# Learning a Binding Site on a Phage Head-to-Tail Stopper, One Swap at a Time

Near the start of the target chain, in a short helix, a phenylalanine offers its ring to the binder. A flat, greasy side chain like this is a natural anchor for a designed protein. The target is a head-to-tail stopper from Micrococcales, one of the proteins that connect a phage's head to its tail. The binder is a minibinder, a small three-helix protein.

Every structure and every outcome below is computed; none has been measured in a laboratory.

Target sequence: MSDELADFYVHTVTVETHQGTNGYGADVLEAPHILTPPDTGCFVERKRRLVRDKAGEQVVSETTVYTYRDAEPLFTVDSVVTIDGVASRVLTVAVSDSGGLELPDHIAVYLT

Starting binder sequence: SKKRKLKKFQKLQEAIENGEDLDDIEDDPDVDLFIEIFKRFKREAAAEGGDPNSPGSRLFRKLYRLLRRIIERLQAALA

Modelled complex:
Amino acid sequence: MSDELADFYVHTVTVETHQGTNGYGADVLEAPHILTPPDTGCFVERKRRLVRDKAGEQVVSETTVYTYRDAEPLFTVDSVVTIDGVASRVLTVAVSDSGGLELPDHIAVYLT
Amino acid sequence: SKKRKLKKFQKLQEAIENGEDLDDIEDDPDVDLFIEIFKRFKREAAAEGGDPNSPGSRLFRKLYRLLRRIIERLQAALA
């Protein structure tokens, strides 16, 4: 069964996956990956949400990107996601994976 | 749990059928995505003048059919 949510992923984002920092404290980012309809789209929600970061601190997310489950490796913490020319950073990712049985698999990427 | 998720999806289905405000649905990552997509395509369908064949109306109905299938799957899994 193909991704049942694919038709609803009508938005485009670009992600530069965060690989770490170099010895000078600068971010090391992969080349941009484009997620775009029809095959690799996403759904962008502009809504303030209270989420927990990696350290367990409550932070406010301003934007959520919903996309297909297999995209999870692209969205490491501090990855840079650009939407309509505006860059934000990944705070955390929630995975909705039902083992492929009951619910369509997806991720929710919470951005600054 | 599957039973809790079933109740949330059933509540969403009922809200859609009755034209209720979707903002009253309890947060859940699986359900939040559906709620936001329904809200988006409802707004688009209204902007298109309520034409049942408009793109927003067609996507709204397609998502509703998927919602029904999800509920059926959860019911079967709990039987």

That phenylalanine is the target's F8. In the starting model, the binder's I37, F41, L59, K62 and L63 all touch it, from helices 2 and 3. Two other regions complete the site. One is a strand surface carrying the target's F43, E45, K47, R49 and Y66, which faces the start of the binder's helix 2. The other is a loop running through the target's L101, E102, L103 and P104, which lies near helices 1 and 3.

Each round makes one or two swaps in the template, the best-ranked design so far. A favored design becomes the new template; otherwise the old one stays. The swaps come first in each round, so pause there and guess.

## 1. Positions 32 and 62

The swaps are D to Y at position 32, at the start of helix 2, and K to L at position 62, in helix 3. The predicted effect is neutral, and the starting design remains the template.

D32 forms a salt bridge with the target's R49. Y32 gives that up and lies against R49 and Y66 instead. K62 pairs with the target's D7 while its chain rests on F8; L62 still touches both but has no charge to offer D7. A likely reason for the balance is that new contacts offset the lost charge pairs: the binder's E36 also picks up a salt bridge with R49.

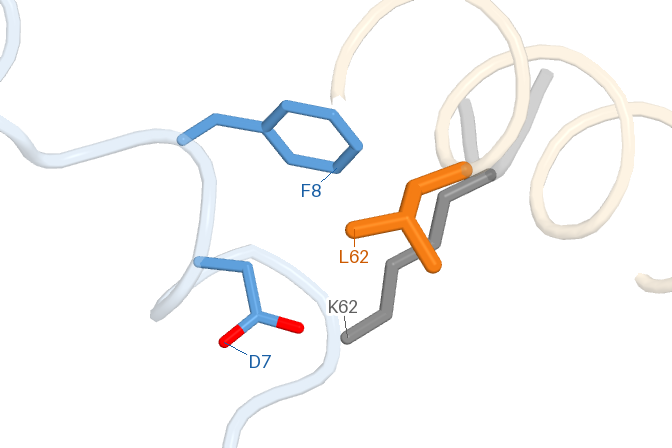
K62L beside the target's D7 and F8, with the old side chain in gray, the new one in orange and the target's residues in blue. Throughout, dashed lines are the polar contacts of just the one model drawn; the description keeps to bonds found in a majority of the models.

## 2. Positions 34 and 73

The swaps are F to Y at position 34, in helix 2, and R to V at position 73, in helix 3. The pair is favored by the calculation, and both swaps enter the template.

F34 touches the target's L5 and P104; Y34 keeps only L5. R73 forms a salt bridge with the target's E4 and lies along E102, whereas V73 turns to L101 and L103. The gain comes despite losses in helix 1, where K2 no longer pairs with E102 and both K5 and F9 leave L103. One plausible reason is that a compact, nonpolar valine suits the two loop leucines, but the round cannot divide the credit between the swaps.

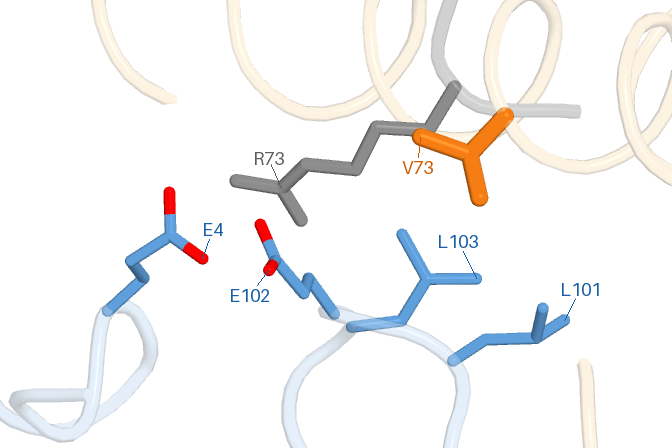
R73V near the target's E4, L101, E102 and L103.

## 3. Positions 27 and 37

The swaps are D to E at position 27, in the loop before helix 2, and I to L at position 37, in helix 2. The predicted effect is positive, and the template now carries both.

D27 has salt bridges with the target's K47 and R49. E27 keeps the one with R49, while the binder's E36 takes up K47. L37 touches the same two rings as I37 did, the target's F8 and F43. Charge and greasiness are both preserved, so the contacts offer no clear reason for the improvement, nor do they show which swap matters more.

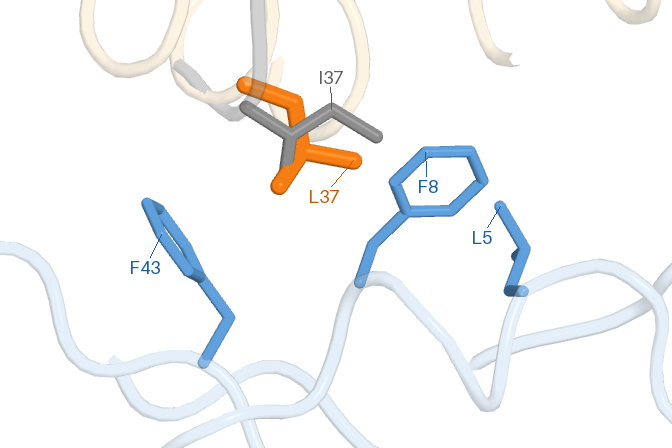
I37L near the target's L5, F8 and F43.

## 4. Positions 34 and 69

The swaps are Y to M at position 34 and R to E at position 69, in helix 3. Together they are strongly disfavored by the calculation, so the template is unchanged.

Y34 rests on the target's L5, but M34 settles against nothing on the target. R69 has a salt bridge with the target's E4, and its side chain hydrogen-bonds to the backbone of E102. E69 loses both and places a negative charge near E4, which is also negative. That repulsion probably contributes, though the loss at position 34 may matter as well.

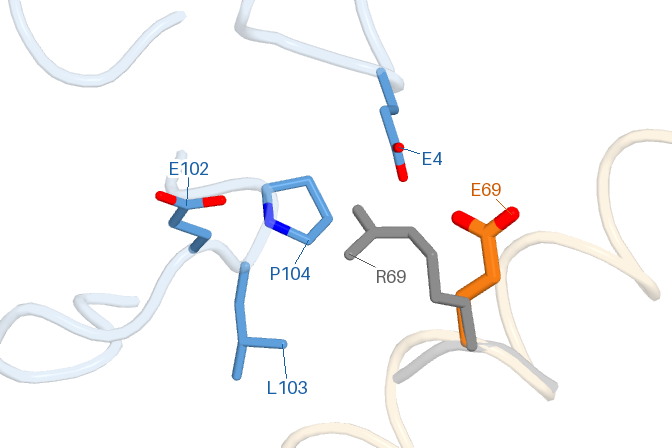
R69E near the target's E4, E102, L103 and P104.

## 5. Positions 59 and 73

The swaps are L to I at position 59, in helix 3, and V to F at position 73. The predicted effect is strongly negative, and neither swap is kept.

I59 still touches the target's F8, just as L59 does. F73 stays on L101 but exchanges L103 for E102. Elsewhere, the side chains of K5 and R69 lose their hydrogen bonds to the backbones of the target's D97 and E102. Phenylalanine is much bulkier than valine and may fit this loop less well, but the contacts only partly account for so large a drop.

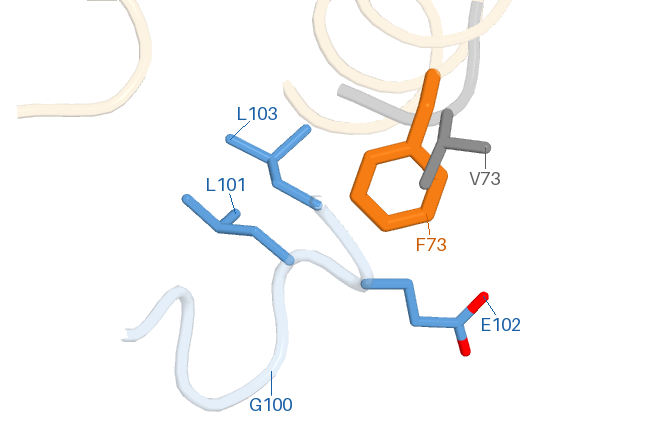
V73F near the target's G100, L101, E102 and L103.

## 6. Positions 40 and 59

The swaps are R to Q at position 40, in helix 2, and L to F at position 59. The calculation sees little difference, and the template stays as it is.

Both new side chains keep their old partners: Q40 remains against the target's F43, and F59 against F8. With the contacts intact, a neutral result is unsurprising. It also suggests that the positive charge of R40 adds little here, unless a gain at position 59 hides its loss.

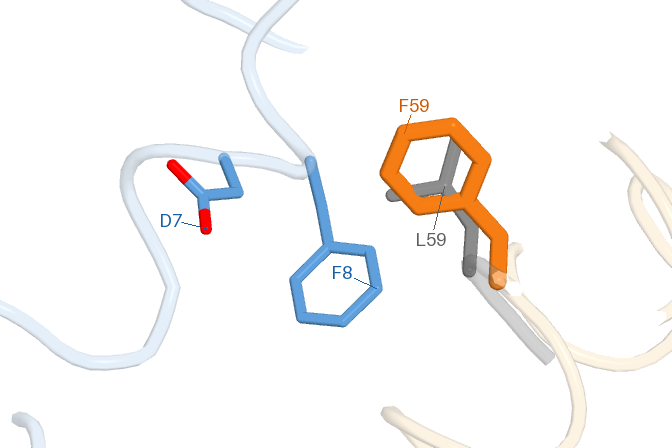
L59F near the target's D7 and F8.

## 7. Positions 34 and 37

The swaps are Y to R at position 34 and L to M at position 37. This pair is heavily disfavored by the calculation, and the template holds.

M37 keeps the target's F8 and F43 and even adds Y9. R34, by contrast, only grazes L5, P104 and H106. Its neighbor L33 also lets go of L5, and K5 loses its hydrogen bond to the backbone of D97. A charged, flexible arginine is probably a poor replacement for a ring beside a leucine, although the part played by M37 is not isolated.

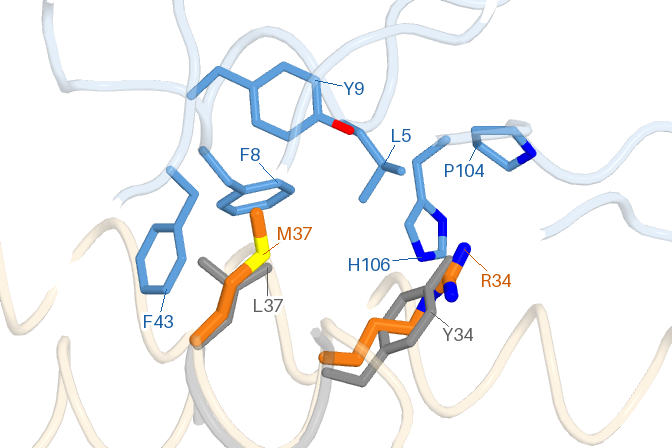
Y34R and L37M near the target's L5, F8, Y9, F43, P104 and H106.

## 8. Positions 36 and 63

The swaps are E to M at position 36, in helix 2, and L to I at position 63, in helix 3. The predicted effect is negative, though not among the most severe, and the template is retained.

E36 forms salt bridges with the target's K47 and R49, despite lying near the like-charged E45. M36 has no charge, so both bridges disappear; it touches F43, E45 and Y66 instead. I63 stays on F8 as L63 did. The likeliest reason is the missing negative charge beside two positive target residues, with some doubt because position 63 changes too.

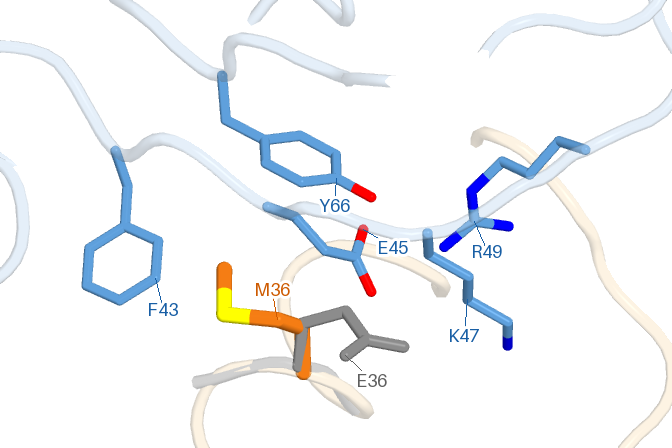
E36M near the target's F43, E45, K47, R49 and Y66.

## 9. Positions 36 and 77

The swaps are E to D at position 36 and A to N at position 77, near the end of helix 3. The outcome is close to even, so nothing is carried forward.

D36 keeps its salt bridge with the target's K47, loses the one with R49 and gains a hydrogen bond to Y66. N77 stays against L101, where A77 was. Aspartate is shorter than glutamate but has the same charge, which may be why the predicted cost is so small.

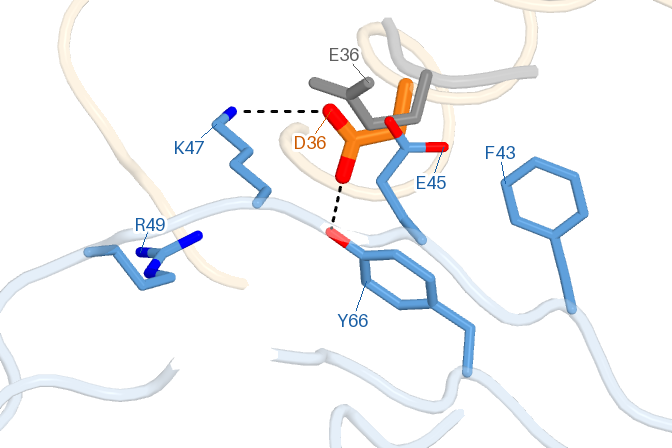
E36D near the target's F43, E45, K47, R49 and Y66.

## 10. Positions 34 and 70

The swaps are Y to Q at position 34 and I to T at position 70, in helix 3. The predicted effect is negative and large, and the template does not change.

T70 remains against the target's L103, as I70 was. Q34 finds no lasting partner on the target, so the contact with L5 is gone. A polar, ringless side chain probably has little to offer that leucine, though T70 could also carry part of the cost.

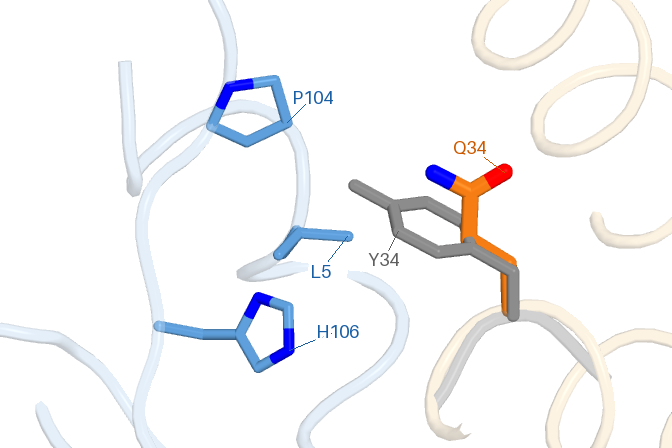
Y34Q near the target's L5, P104 and H106.

## 11. Positions 33 and 73

The swaps are L to D at position 33, in helix 2, and V to M at position 73. They are strongly disfavored by the calculation, and the template survives intact.

L33 sits among the target's L5, F43, Y66 and H106, while V73 touches L101 and L103. For the variant, the model cannot place the binder reliably, so there are no new contacts to compare. A negative charge in the largely greasy surroundings of L33 is a plausible cause, but M73 is not cleared.

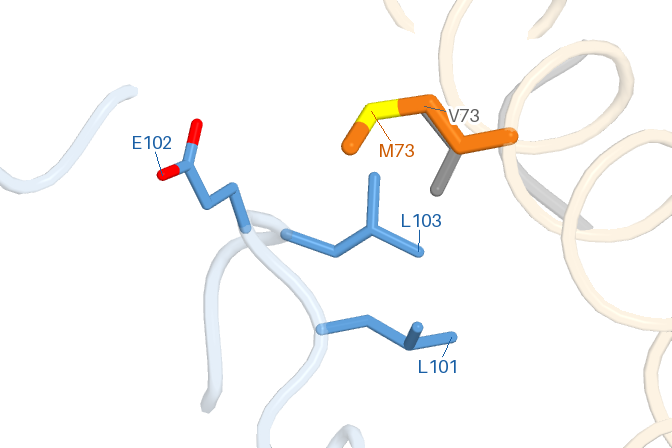
V73M laid onto the template's pose, near the target's L101, E102 and L103.

## 12. Position 40

The only swap is R to Y at position 40. It is favored by the calculation and joins the template.

R40 lies against the target's F43. Y40 keeps that contact and reaches V10 and H11 as well. An aromatic ring is well suited to a neighborhood containing another ring and a valine, and because this swap is tested alone, the predicted gain belongs to it.

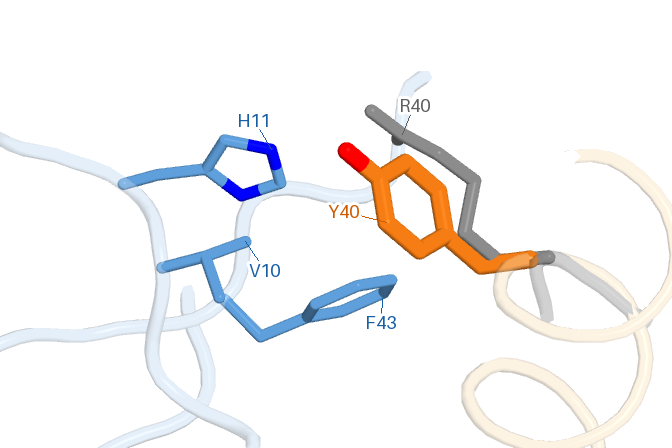
R40Y near the target's V10, H11 and F43.

## 13. Position 63

The only swap is L to A at position 63. The predicted effect is roughly neutral, and L63 stays in the template.

Even the small A63 still touches the target's F8. Around it, L59 reaches D7, F41 reaches V10, and Y40 gains a hydrogen bond to H11, while L33 loses Y9. F8 has several other binder neighbors, which may be why trimming this one costs so little.

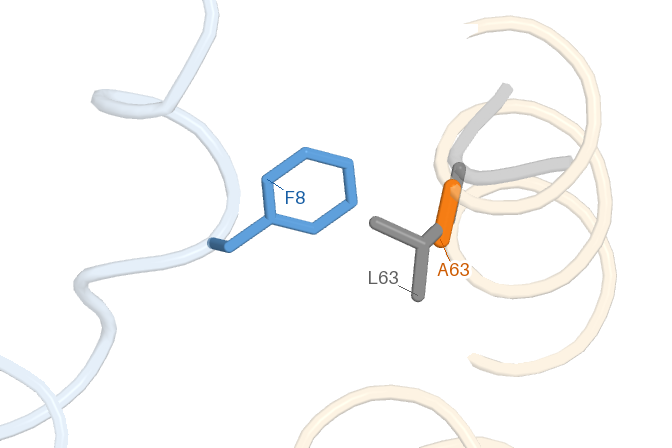
L63A beside the target's F8.

## 14. Positions 29 and 40

The swaps are P to S at position 29, in the loop before helix 2, and Y to H at position 40. The calculation barely separates this design from the template, which stays put.

Position 29 makes only loose contact with the target's A94, S96, H106 and Y110, before and after. H40 keeps F43 but gives up V10 and H11. Histidine is also aromatic, and that shared feature may preserve most of the benefit.

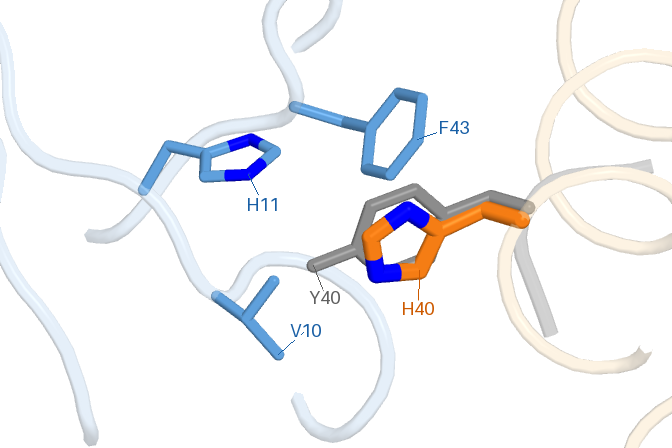
Y40H near the target's V10, H11 and F43.

## 15. Positions 2 and 5

The swaps are K to L at position 2 and K to R at position 5, both in helix 1. The predicted effect is negligible, and both lysines remain in the template.

L2 touches the target's L101, as K2 does. K5 uses its side chain to hydrogen-bond to the backbone of D97; R5 loses that bond and only brushes S96, D97 and S98. This edge of the interface appears tolerant, although a small gain at one position could mask a small loss at the other.

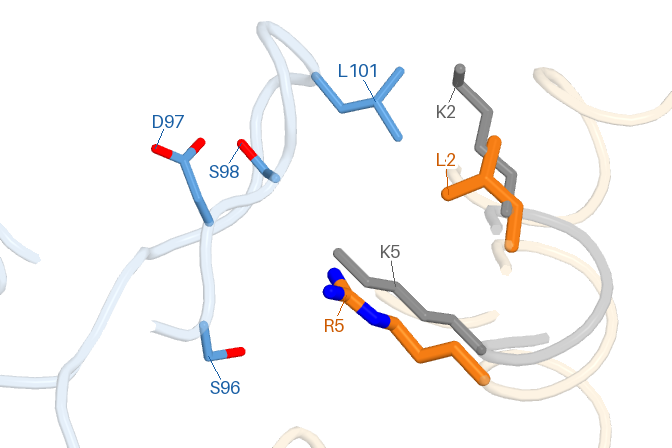
K2L and K5R near the target's S96, D97, S98 and L101.

## 16. Position 73

The only swap is V to T at position 73. It leaves the ranking essentially level, and V73 is kept.

T73 touches the same target leucines, L101 and L103, although the binder's L74 drops its own contact with L103. Threonine and valine are nearly the same size, which probably explains why one stands in for the other so easily.

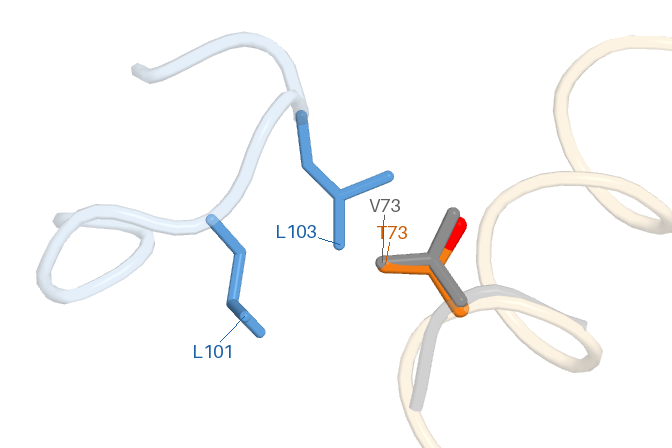
V73T near the target's L101 and L103.

## 17. Positions 32 and 36

The swaps are D to P at position 32 and E to D at position 36. The pair is strongly disfavored by the calculation, so the template is untouched.

P32 cannot form the salt bridge that D32 has with the target's R49, and it makes only slight contact there. D36 loses its bridges to both K47 and R49, gaining a hydrogen bond to Y66. E27 picks up K47, but that does not rescue the design. The likely reason is the loss of charge pairing at two positions at once, with neither swap's share isolated.

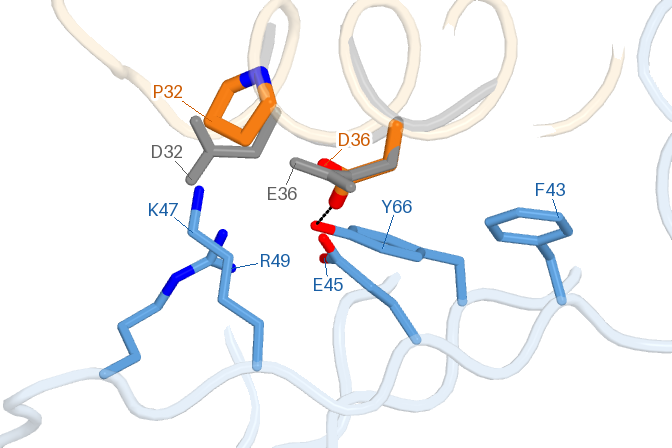
D32P and E36D near the target's F43, E45, K47, R49 and Y66.

## 18. Position 34

The only swap is Y to L at position 34. The predicted effect is sharply negative, and Y34 remains in the template.

L34 leaves the target's L5 and turns to L103. L33 loses Y9, E36 loses its salt bridge with R49, and K5 loses its hydrogen bond to the backbone of D97. Leucine is greasy but has no ring, so greasiness alone seems insufficient here.

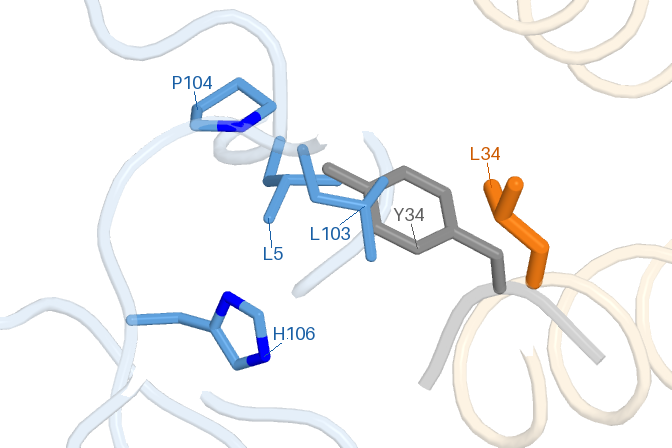
Y34L near the target's L5, L103, P104 and H106.

## The best design

The best-ranked design is the template set in round 12. It differs from the start by D27E, F34Y, I37L, R40Y and R73V, and its predicted advantage over the start is large.

Final binder sequence: SKKRKLKKFQKLQEAIENGEDLDDIEEDPDVDLYIELFKYFKREAAAEGGDPNSPGSRLFRKLYRLLRRIIEVLQAALA

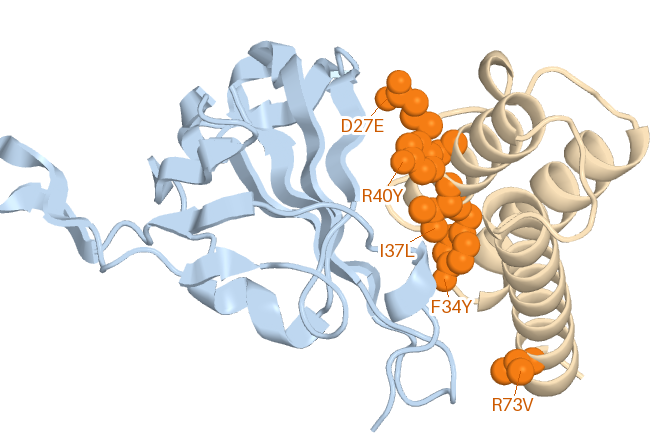
The whole final complex, with the target in pale blue, the binder in pale orange and the side chains that differ from the start as orange spheres.

## What this target wants from a binder

The predictions favor a greasy center around the target's F8 and F43. Leucine at position 37 serves both rings. Positions 59 and 63 also touch F8 but look forgiving: phenylalanine at 59 and alanine at 63 cost little.

Position 34, beside the target's L5, is the most demanding. Keep an aromatic residue there. Leucine fails on its own, and methionine, arginine and glutamine all appear in strongly disfavored pairs. Whether tyrosine truly beats phenylalanine is untested in isolation. At position 40, tyrosine is favored over arginine, and histidine seems a workable alternative near F43.

Facing the target's K47 and R49, the predictions favor negative charge at positions 27, 32 and 36. Glutamate at 36 is a sound choice; aspartate can substitute, but not alongside proline at 32. Avoid removing several of these charges together. On helix 3, arginine at 69 suits the target's negative E4, and glutamate there is best avoided, though it was tested only with another swap.

Against the loop leucines L101 and L103, choose a compact side chain at position 73: valine or threonine. Phenylalanine and methionine appear only in poorly ranked pairs, so the case against them is suggestive. Leucine at 33 is worth keeping, and a buried charge there is a risk. Positions 2, 5 and 77 look tolerant, which makes them sensible places to adjust other properties of the binder.